Redesigning a minibinder against a bacterial DinB protein, step by step

The target is the damage-inducible protein DinB from Bacteroidota, or possibly one domain of it. The binder is a minibinder of 93 residues.

Target sequence: MDTNNLTGAIAALMDEYKKAVDELIIVIRPINPQQLLKTIEPVSSNTDCISIQTILTHVAASMFSYAIYIENSVGLHTIRPERQEFDEVLPYISLIQEALNYNEDFFNRNPNITMEELNPARKINTRWGQQYDVEQMLEHAIVHILRHRRQIKNALAQFNS

Starting binder sequence: MKRRRFRDDEDYRWDFWFAVDLFRFIMDNDDDDIDELLEVIKDADPRRKKYLKKRIKSFLQALKDDAKIDGDNPTEDLKVGPKEGKKFLKAFR

Backbone model:
Amino acid sequence: MDTNNLTGAIAALMDEYKKAVDELIIVIRPINPQQLLKTIEPVSSNTDCISIQTILTHVAASMFSYAIYIENSVGLHTIRPERQEFDEVLPYISLIQEALNYNEDFFNRNPNITMEELNPARKINTRWGQQYDVEQMLEHAIVHILRHRRQIKNALAQFNS
Amino acid sequence: MKRRRFRDDEDYRWDFWFAVDLFRFIMDNDDDDIDELLEVIKDADPRRKKYLKKRIKSFLQALKDDAKIDGDNPTEDLKVGPKEGKKFLKAFR
């Protein structure tokens, strides 16, 4: 069943998630180790945003976290993997692609998952205090990629100025 | 909600892709042609306007949530100023 096309809202959201990931990969692929480790100015109070390295560590970890929120919403008990930090870009690209594939594989196994849920009691409770349905969780995943791609582009512009 | 019967409806997919493109424009704002995008919204029937408005609000909420988790200011991720924001809301009426 790995070859079944996703349909409906799942297909639309996953298409845009893949597109956002592809756009991020284009930006980060040419980054060398010195740029990866360089401190972004002004120094952020958020340790996840100090460098492109910490941003990418955060992005990959978050992609698994969103997928696991969705997976656990249907009764699984998956524990989030530990964050992985690298000193090169290529392992980050591989990990980000792995996270996307992990999420897609879940939807292939659960094609009838409820995407929109209006009853707050049946929504996913996030650690940041918002209640999401599956559709909203994927929207957040897409926005997360777009936002951090912009941060990285701005950092690279700073480094090259 | 129609999402349980949703199956590659071309109108739904187009509306979702349009909403994502509009959100990218709000974030990146690499040109000043937002008026053309707003005309598409203004010409949409009420059901499509309601959907687009809901989707954009959802994306903006996600941006705000993500920025707050990071301790960042969410307005720094938006290029669209208050005047453009008012045009935006007006287009959905």
């Amino acid at each position: 069943m790995d070859t079944n096309n996703l349909t409906g809202a799942i297909a639309a959201l996953m298409d845009e998630y893949k597109k956002a990931v592809d756009e991020l990969i284009i930006v980060i692929r040419p980054i060398n180790p010195q740029q990866l480790l360089k401190t972004i100015e002004p120094v952020s109070s958020n340790t996840d945003c100090i460098s492109i390295q910490t941003i990418l560590t955060h992005v990959a970890a978050s992609m698994f976290s969103y997928a696991i929120y969705i997976e656990n919403s249907v009764g699984l008990h998956t524990i989030r993997p530990e964050r992985q930090e690298f000193d090169e870009v290529l392992p980050y690209i591989s990990l980000i692609q792995e996270a996307l594939n992990y999420n897609e594989d879940f939807f292939n196994r659960n094609p009838n998952i409820t995407m929109e849920e209006l009853n707050p009691a049946r929504k996913i409770n996030t650690r940041w205090g918002q209640q999401y349905d599956v559709e909203q969780m994927l929207e957040h995943a897409i926005v997360h990629i777009l936002r951090h791609r912009r941060q990285i582009k701005n950092a690279l512009a700073q480094f090259n100025s | 909600m129609k999402r349980r019967r949703f199956r590659d409806d071309e109108d739904y997919r187009w509306d979702f892709w349009f909403a994502v493109d509009l959100f990218r424009f709000i974030m990146d704002n690499d040109d000043d042609d937002i008026d053309e995008l707003l005309e598409v919204i203004k010409d949409a029937d009420p059901r499509r306007k309601k959907y687009l408005k809901k989707r954009i609000k959802s994306f903006l909420q996600a941006l705000k949530d993500d920025a707050k988790i990071d301790g960042d200011n969410p307005t720094e991720d938006l290029k669209v100023g208050p005047k453009e924001g008012k045009k935006f809301l007006k287009a959905f009426r």

The binding site is built mostly from target helices. One stretch, from A9 to E23, offers small and nonpolar residues (A9, A12, L13) beside acids (D15, E16). A second, from E135 to N154, begins with the acids E135 and E139, continues through nonpolar I142, V143 and L146, and includes a strongly basic patch with R147, R149 and R150. W128, Q130 and Y132 lie along another edge. The binder meets this surface mainly with its helices 1 and 3.

All the structures and binding outcomes described here are computational predictions, not experimental measurements. They are best read as a model's reasonable guesses. Each step tried a set of mutations on the parent sequence, meaning the best design up to that point.

1. D28K/Y51H changed a loop residue after helix 1 and a residue in helix 3. If D28K/Y51H is tested, it should come out ahead of the parent sequence. D28 had formed a salt bridge with the target's R149, while K28 had no steady target contact. Y51 touched nothing on the target, and neither did H51. The contacts therefore don't explain the predicted gain, since the clearest change at these positions was a lost salt bridge. Both mutations were carried forward.

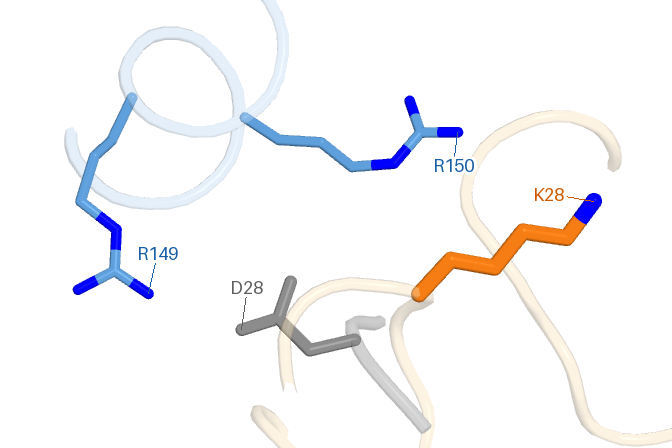
D28K in close-up, with the old side chain in gray, the new one in orange and target residues R149 and R150 in blue. Throughout, dashed lines are the polar contacts of just the one model drawn; the text goes by what most predictions agree on, which may be fewer bonds.

2. R55K/A62W placed both changes on helix 3, facing the target. The R55K/A62W mutant should bind the target far less avidly than the parent sequence. R55 had paired with the acids E135 and E139, and A62 had nestled against H140 and V143. The prediction did not settle on a reliable placement for the mutant, so its new contacts can't be read. Lysine keeps the positive charge of arginine, whereas tryptophan is far bulkier than alanine, so crowding against the surroundings as they then stood is a possible cause. The pair was not tried apart here, and the parent sequence stayed as it was.

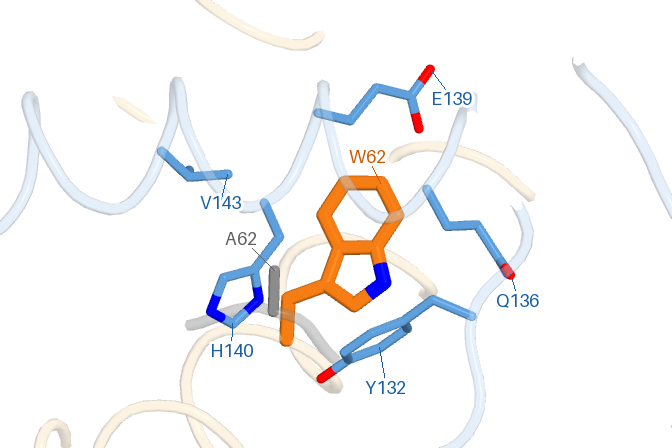
A62W in close-up, with target residues Y132, Q136, E139, H140 and V143.

3. M27T/I69M altered the end of helix 1 and a helix 3 residue near the target's W128. The predicted affinity of M27T/I69M showed no real departure from that of the parent sequence. M27 had rested on L146 and R147, while the shorter T27 made only marginal contact with R150. M69 kept the contact with W128 that I69 had made. Methionine and isoleucine are both nonpolar, which probably explains why that contact survived. Elsewhere, L63 gained a contact with R147. The parent sequence did not change.

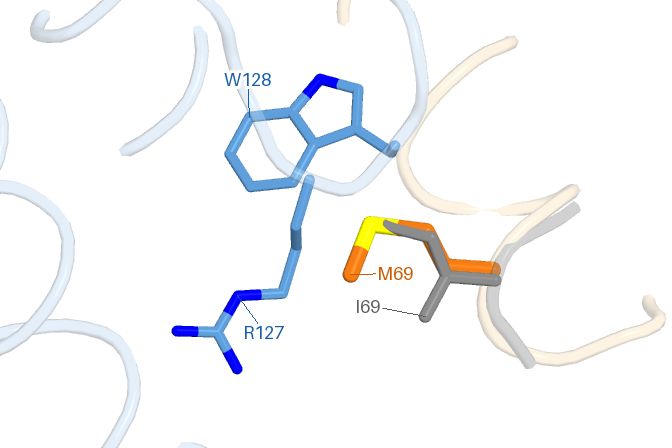
I69M in close-up, with target residues R127 and W128.

4. F23E/A62L changed one residue on each of the two main binding helices. With F23E/A62L, the binder is expected to bind much less tightly than the parent sequence. F23 had sat against the nonpolar side chains of V143 and L146, and A62 against H140 and V143. Once again the mutant had no dependable predicted placement, so there were no new contacts to compare. A negative charge is a poor match for V143 and L146, which makes F23E a plausible source of trouble, but A62L came with it and can't be cleared. Neither was kept.

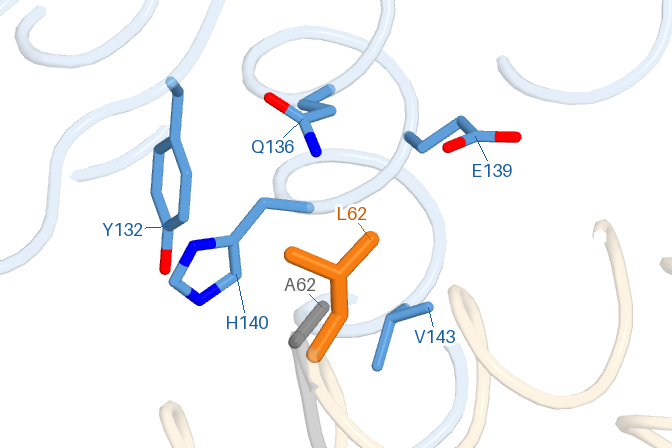
A62L in close-up, with target residues Y132, Q136, E139, H140 and V143.

5. R13Y/V20F made two changes in helix 1, on the side facing the target's first stretch. If R13Y/V20F is tested, it should come out about level with the parent sequence. R13 had touched A12 and formed a salt bridge with D15. Y13 gave up that charge pairing but hydrogen-bonded to D15 and lay against A11, A12 and D15. F20 kept V20's contacts with E16 and I142. The likely reason for the tie is that each new side chain replaced most of what the old one had provided. The parent sequence was left alone.

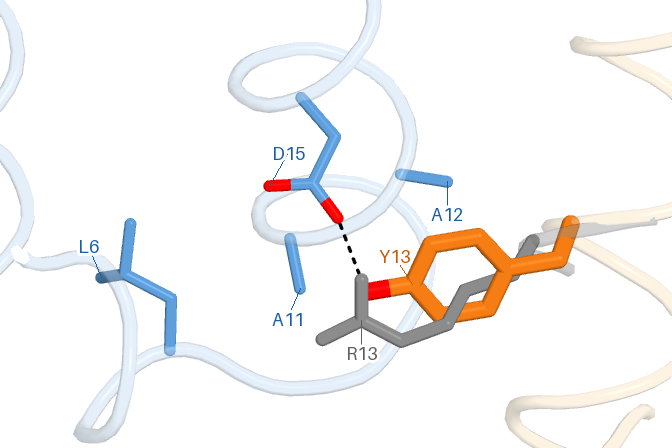
R13Y in close-up, with target residues L6, A11, A12 and D15.

6. F16L/W17H/A62W combined two neighbors in helix 1 with a larger residue in helix 3. The F16L/W17H/A62W mutant should bind the target more avidly than the parent sequence. F16 had spread over A9, A12, L13, E135 and E139, while the smaller L16 kept to A12, L13 and E16. H17 still lay against E16, as W17 had, and added a hydrogen bond to it. W62 reached Y132, Q136 and E139 as well as A62's old partners, H140 and V143. That broad new contact may have contributed, though the three mutations were not separated. All three joined the parent sequence.

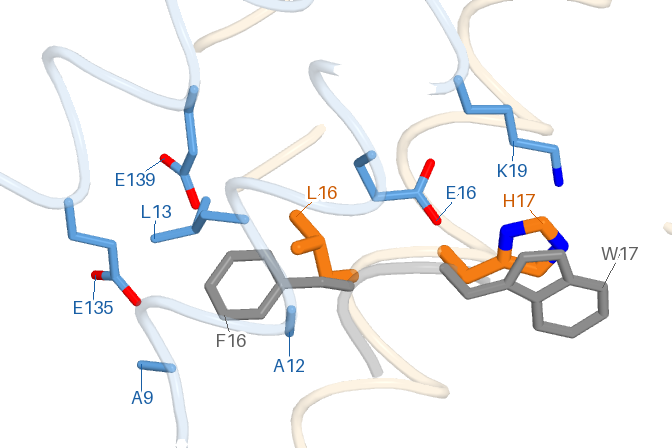
F16L and W17H in close-up, with target residues A9, A12, L13, E16, K19, E135 and E139.

7. L63F/A67V enlarged two nonpolar residues in helix 3. The predicted affinity of L63F/A67V was a decline from that of the parent sequence. Yet F63 rested on R147 just as L63 had, and V67 grazed the same arginine much as A67 had. D66 even gained a salt bridge with R147 and I69 a contact with W128, while K28 lost its contact with R150. These contacts give no clear reason for the decline. The parent sequence stayed in place.

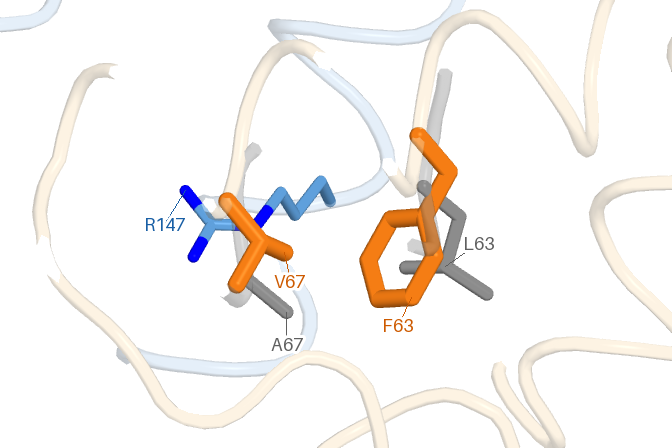
L63F and A67V in close-up, with target residue R147.

8. V20M/R55K changed a helix 1 residue near the middle of the site and a basic residue in helix 3. With V20M/R55K, the binder is expected to bind less tightly than the parent sequence. Locally, little seemed wrong: M20 touched E16, I142, V143 and L146, where V20 had touched only I142, and K55 kept the salt bridges of R55 with E135 and E139. But the whole binder shifted on the target, and D70 lost its hydrogen bond to N46, along with backbone hydrogen bonds from I69 and D70. The cost may lie in that shift, which can't be assigned to either mutation. Both were dropped.

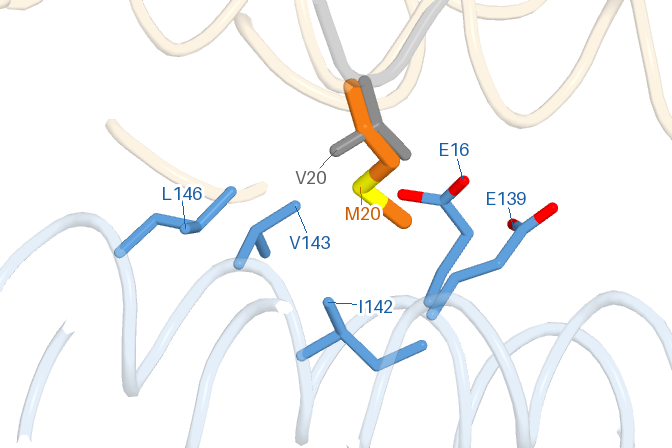
V20M in close-up, with target residues E16, E139, I142, V143 and L146.

9. I56L/P82I altered helix 3 and helix 4 at positions away from the target. If I56L/P82I is tested, it should come out ahead of the parent sequence. None of the old or new side chains had a steady target contact, so any benefit would have to be indirect. Around them, R5 came to rest on E116 and D66 formed a salt bridge with R147, while D66 lost a hydrogen bond to H140 and L63 its contact with R147. Such mixed changes don't settle the cause. Both mutations were carried forward.

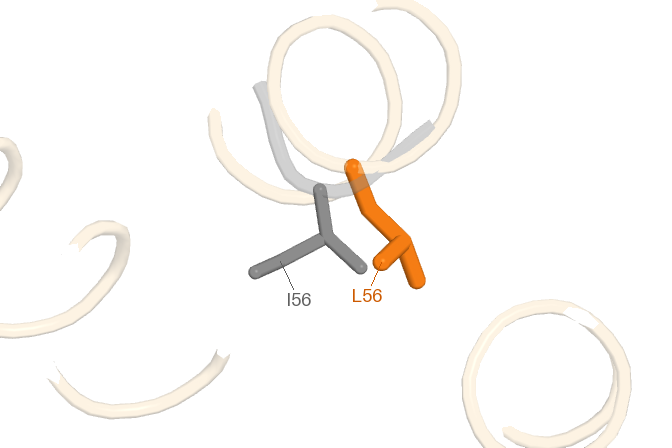
I56L in close-up, where no target residue is close enough to be drawn.

10. D65M/D66A replaced two neighboring acids in helix 3 with nonpolar residues. The D65M/D66A mutant should bind the target more avidly than the parent sequence. D65 had hydrogen-bonded to Q130, whereas M65 lay against W128. D66 had formed a salt bridge with R147, which A66 could only graze. A nonpolar side chain suits the tryptophan's surface, so M65 may have more than repaid the lost polar contacts, although the two mutations were tried only together. Both entered the parent sequence.

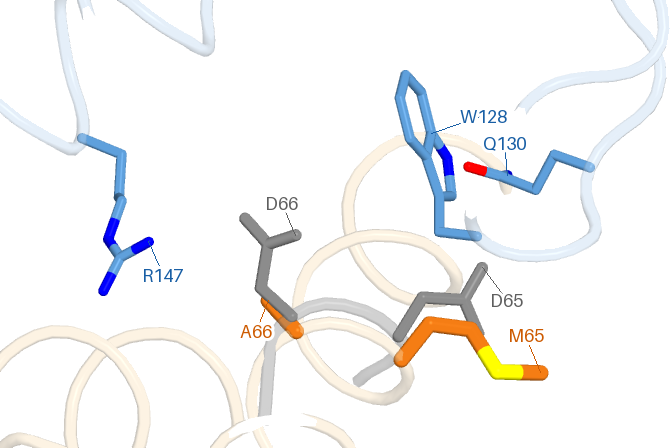
D65M and D66A in close-up, with target residues W128, Q130 and R147.

11. Y12H/L16Q/R55L changed three residues around the acids E135 and E139, two in helix 1 and one in helix 3. The predicted affinity of Y12H/L16Q/R55L was a decline from that of the parent sequence. H12 kept the hydrogen bond to E135 but lost contact with A12. Q16 gained hydrogen bonds to E135 and E139 but no longer touched A12 or E16. L55 gave up the salt bridge of R55 with E139, and R5 lost its contacts with E116 and E135. Losing positive charge beside these acids is a likely part of the cost, though the mutations were not separated. None was kept.

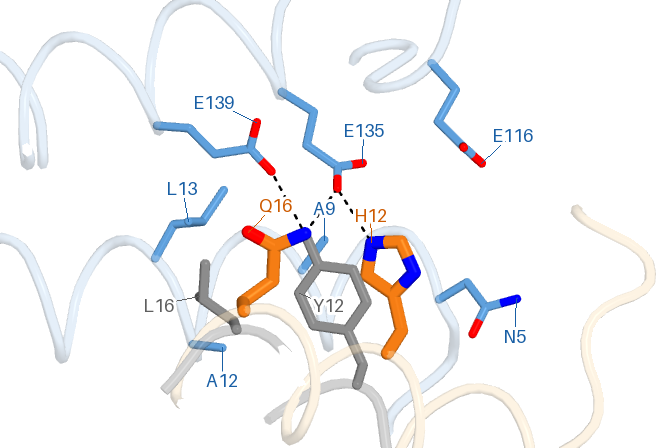
L16Q and Y12H in close-up, with target residues N5, A9, A12, L13, E116, E135 and E139.

12. F23Y/P74L paired a helix 1 aromatic with a loop residue before helix 4. With F23Y/P74L, the binder is expected to bind far less tightly than the parent sequence. Y23 still lay against V143 and L146 but lost R147. Neither P74 nor L74 had a steady target contact. Tyrosine's added hydroxyl is polar and may sit poorly beside V143 and L146, but a drop this large is not explained by the contacts alone, and P74L may share the blame. The parent sequence held.

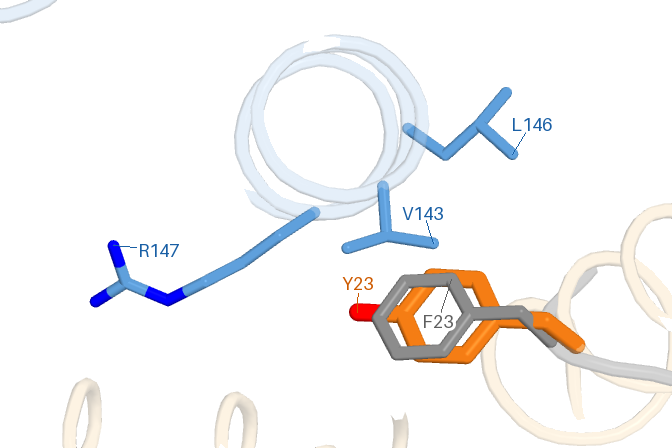
F23Y in close-up, with target residues V143, L146 and R147.

13. Y12M/R55F/E76D changed helices 1, 3 and 4 together. If Y12M/R55F/E76D is tested, it should come out far behind the parent sequence. M12 touched G8 and A9 but lost the hydrogen bond of Y12 to E135. F55 lay against E139 and V143 without the salt bridge of R55. D76 gained a salt bridge with R150 and a hydrogen bond to N154, which evidently did not compensate. R5 also let go of E116 and E135. The likeliest reason is that nonpolar side chains left the target's acids without partners. All three were set aside.

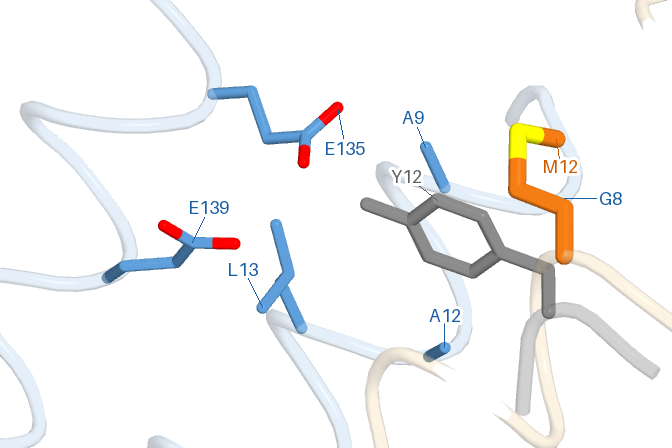
Y12M in close-up, with target residues G8, A9, A12, L13, E135 and E139.

14. Y12K/P74L put a positive charge in helix 1 and leucine in the loop before helix 4. The Y12K/P74L mutant should bind the target far less avidly than the parent sequence. K12 formed salt bridges with E116 and E135, but it kept only A9 from the nonpolar contacts of Y12. R5 lost its own pairing with the same two acids, so the new charge may have displaced an existing one rather than added to it. L74 touched Q151, and its share of the drop is unknown. Neither mutation was kept.

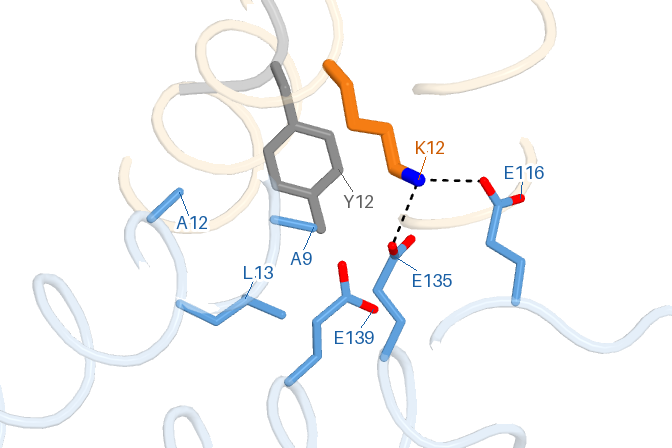
Y12K in close-up, with target residues A9, A12, L13, E116, E135 and E139.

15. R5Y/N29A/R55K altered two loop residues and the basic residue in helix 3. The predicted affinity of R5Y/N29A/R55K showed no clear departure from that of the parent sequence. Y5 lost all the contacts of R5 with E116 and E135. The side chain of N29 had hydrogen-bonded to the backbone of L146, while A29 used its own backbone to bond with K153. K55 kept both the contact and the salt bridge of R55 with E139, as expected when one positive charge replaces another. The parent sequence was unchanged.

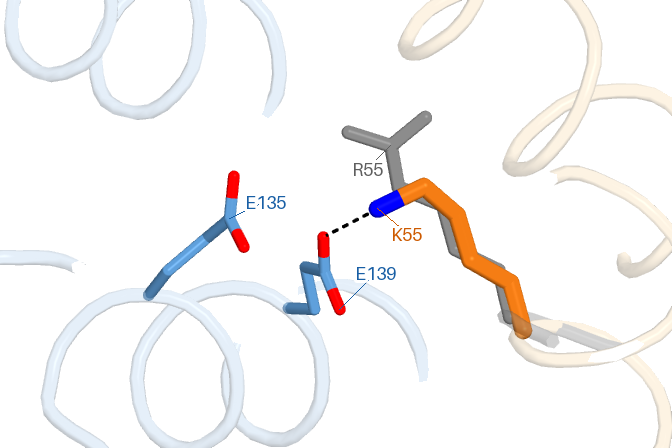
R55K in close-up, with target residues E135 and E139.

16. R5H/F23L changed a loop residue near E116 and the helix 1 aromatic facing V143. With R5H/F23L, the binder is expected to bind less tightly than the parent sequence. H5 lost contact with the target, but neighboring R4 took over at E116, including a salt bridge. L23 stayed on V143 and L146 but lost R147, and F59 and R55 lost their contacts with E139. Leucine is nonpolar but smaller than phenylalanine and not aromatic, so it may have filled this spot less well. Neither mutation was carried forward.

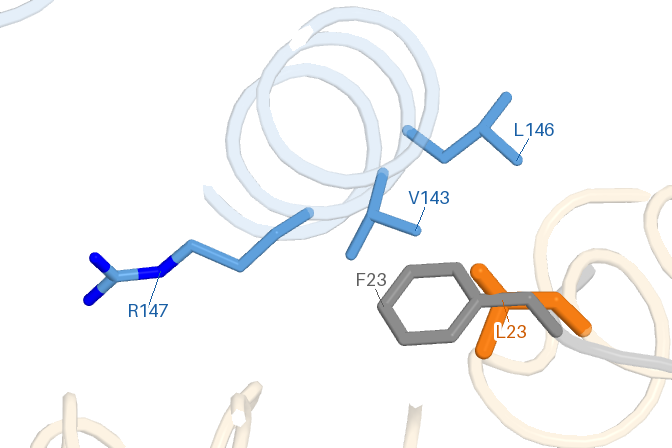
F23L in close-up, with target residues V143, L146 and R147.

The best design overall was therefore the parent sequence that emerged from step 10. It carries D28K/Y51H, F16L/W17H/A62W, I56L/P82I and D65M/D66A, and is predicted to bind far better than the starting design.

Final binder sequence: MKRRRFRDDEDYRWDLHFAVDLFRFIMKNDDDDIDELLEVIKDADPRRKKHLKKRLKSFLQWLKMAAKIDGDNPTEDLKVGIKEGKKFLKAFR

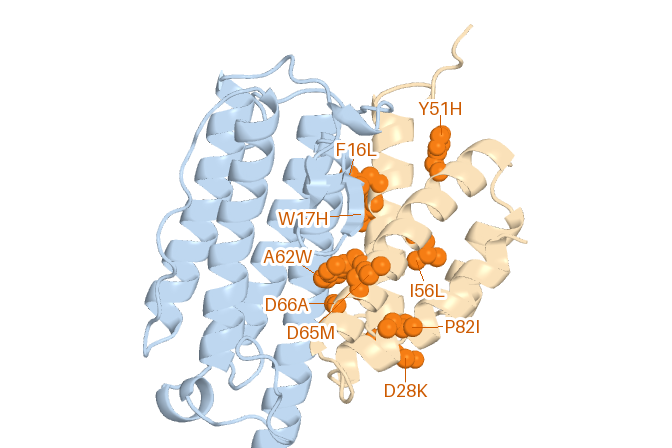
The whole final complex, with the target in pale blue, the binder in pale orange and the side chains that differ from the start as orange spheres.

What this target wants from a binder

The predictions favor phenylalanine at position 23, a nonpolar aromatic against V143, L146 and R147. Glutamate, tyrosine and leucine there all came with losses, though always beside another mutation. Position 12 favors tyrosine, which combines contact with A9 and A12 and a hydrogen bond to E135. Histidine, methionine and lysine each kept only part of that, again in mixed company.

Position 55 seems to want a positive charge facing E139. Lysine kept that pairing in step 15, where the design held level, though it also appeared in two weaker combinations. Leucine and phenylalanine there appeared only in weaker designs. Position 5 can also pair with the acids, but losing that contact was tolerated once, so it looks less critical.

On helix 3, tryptophan at 62 and methionine at 65 offer nonpolar contact near V143 and W128. Both arrived in improved combinations, but tryptophan at 62 also appeared in a much weaker one, so its context matters. Position 13 looks more forgiving, since tyrosine there held level. Position 20 is less clear: phenylalanine held level in the same design, but methionine came with a decline.

What the predictions advise against is an acid facing V143 and L146, or nonpolar side chains that leave E135 and E139 unpaired. P74L also deserves caution, as both designs carrying it fell far behind, though each changed a key helix 1 residue too. Finally, a new salt bridge is no guarantee of a predicted gain, and some favorable changes never touched the target at all.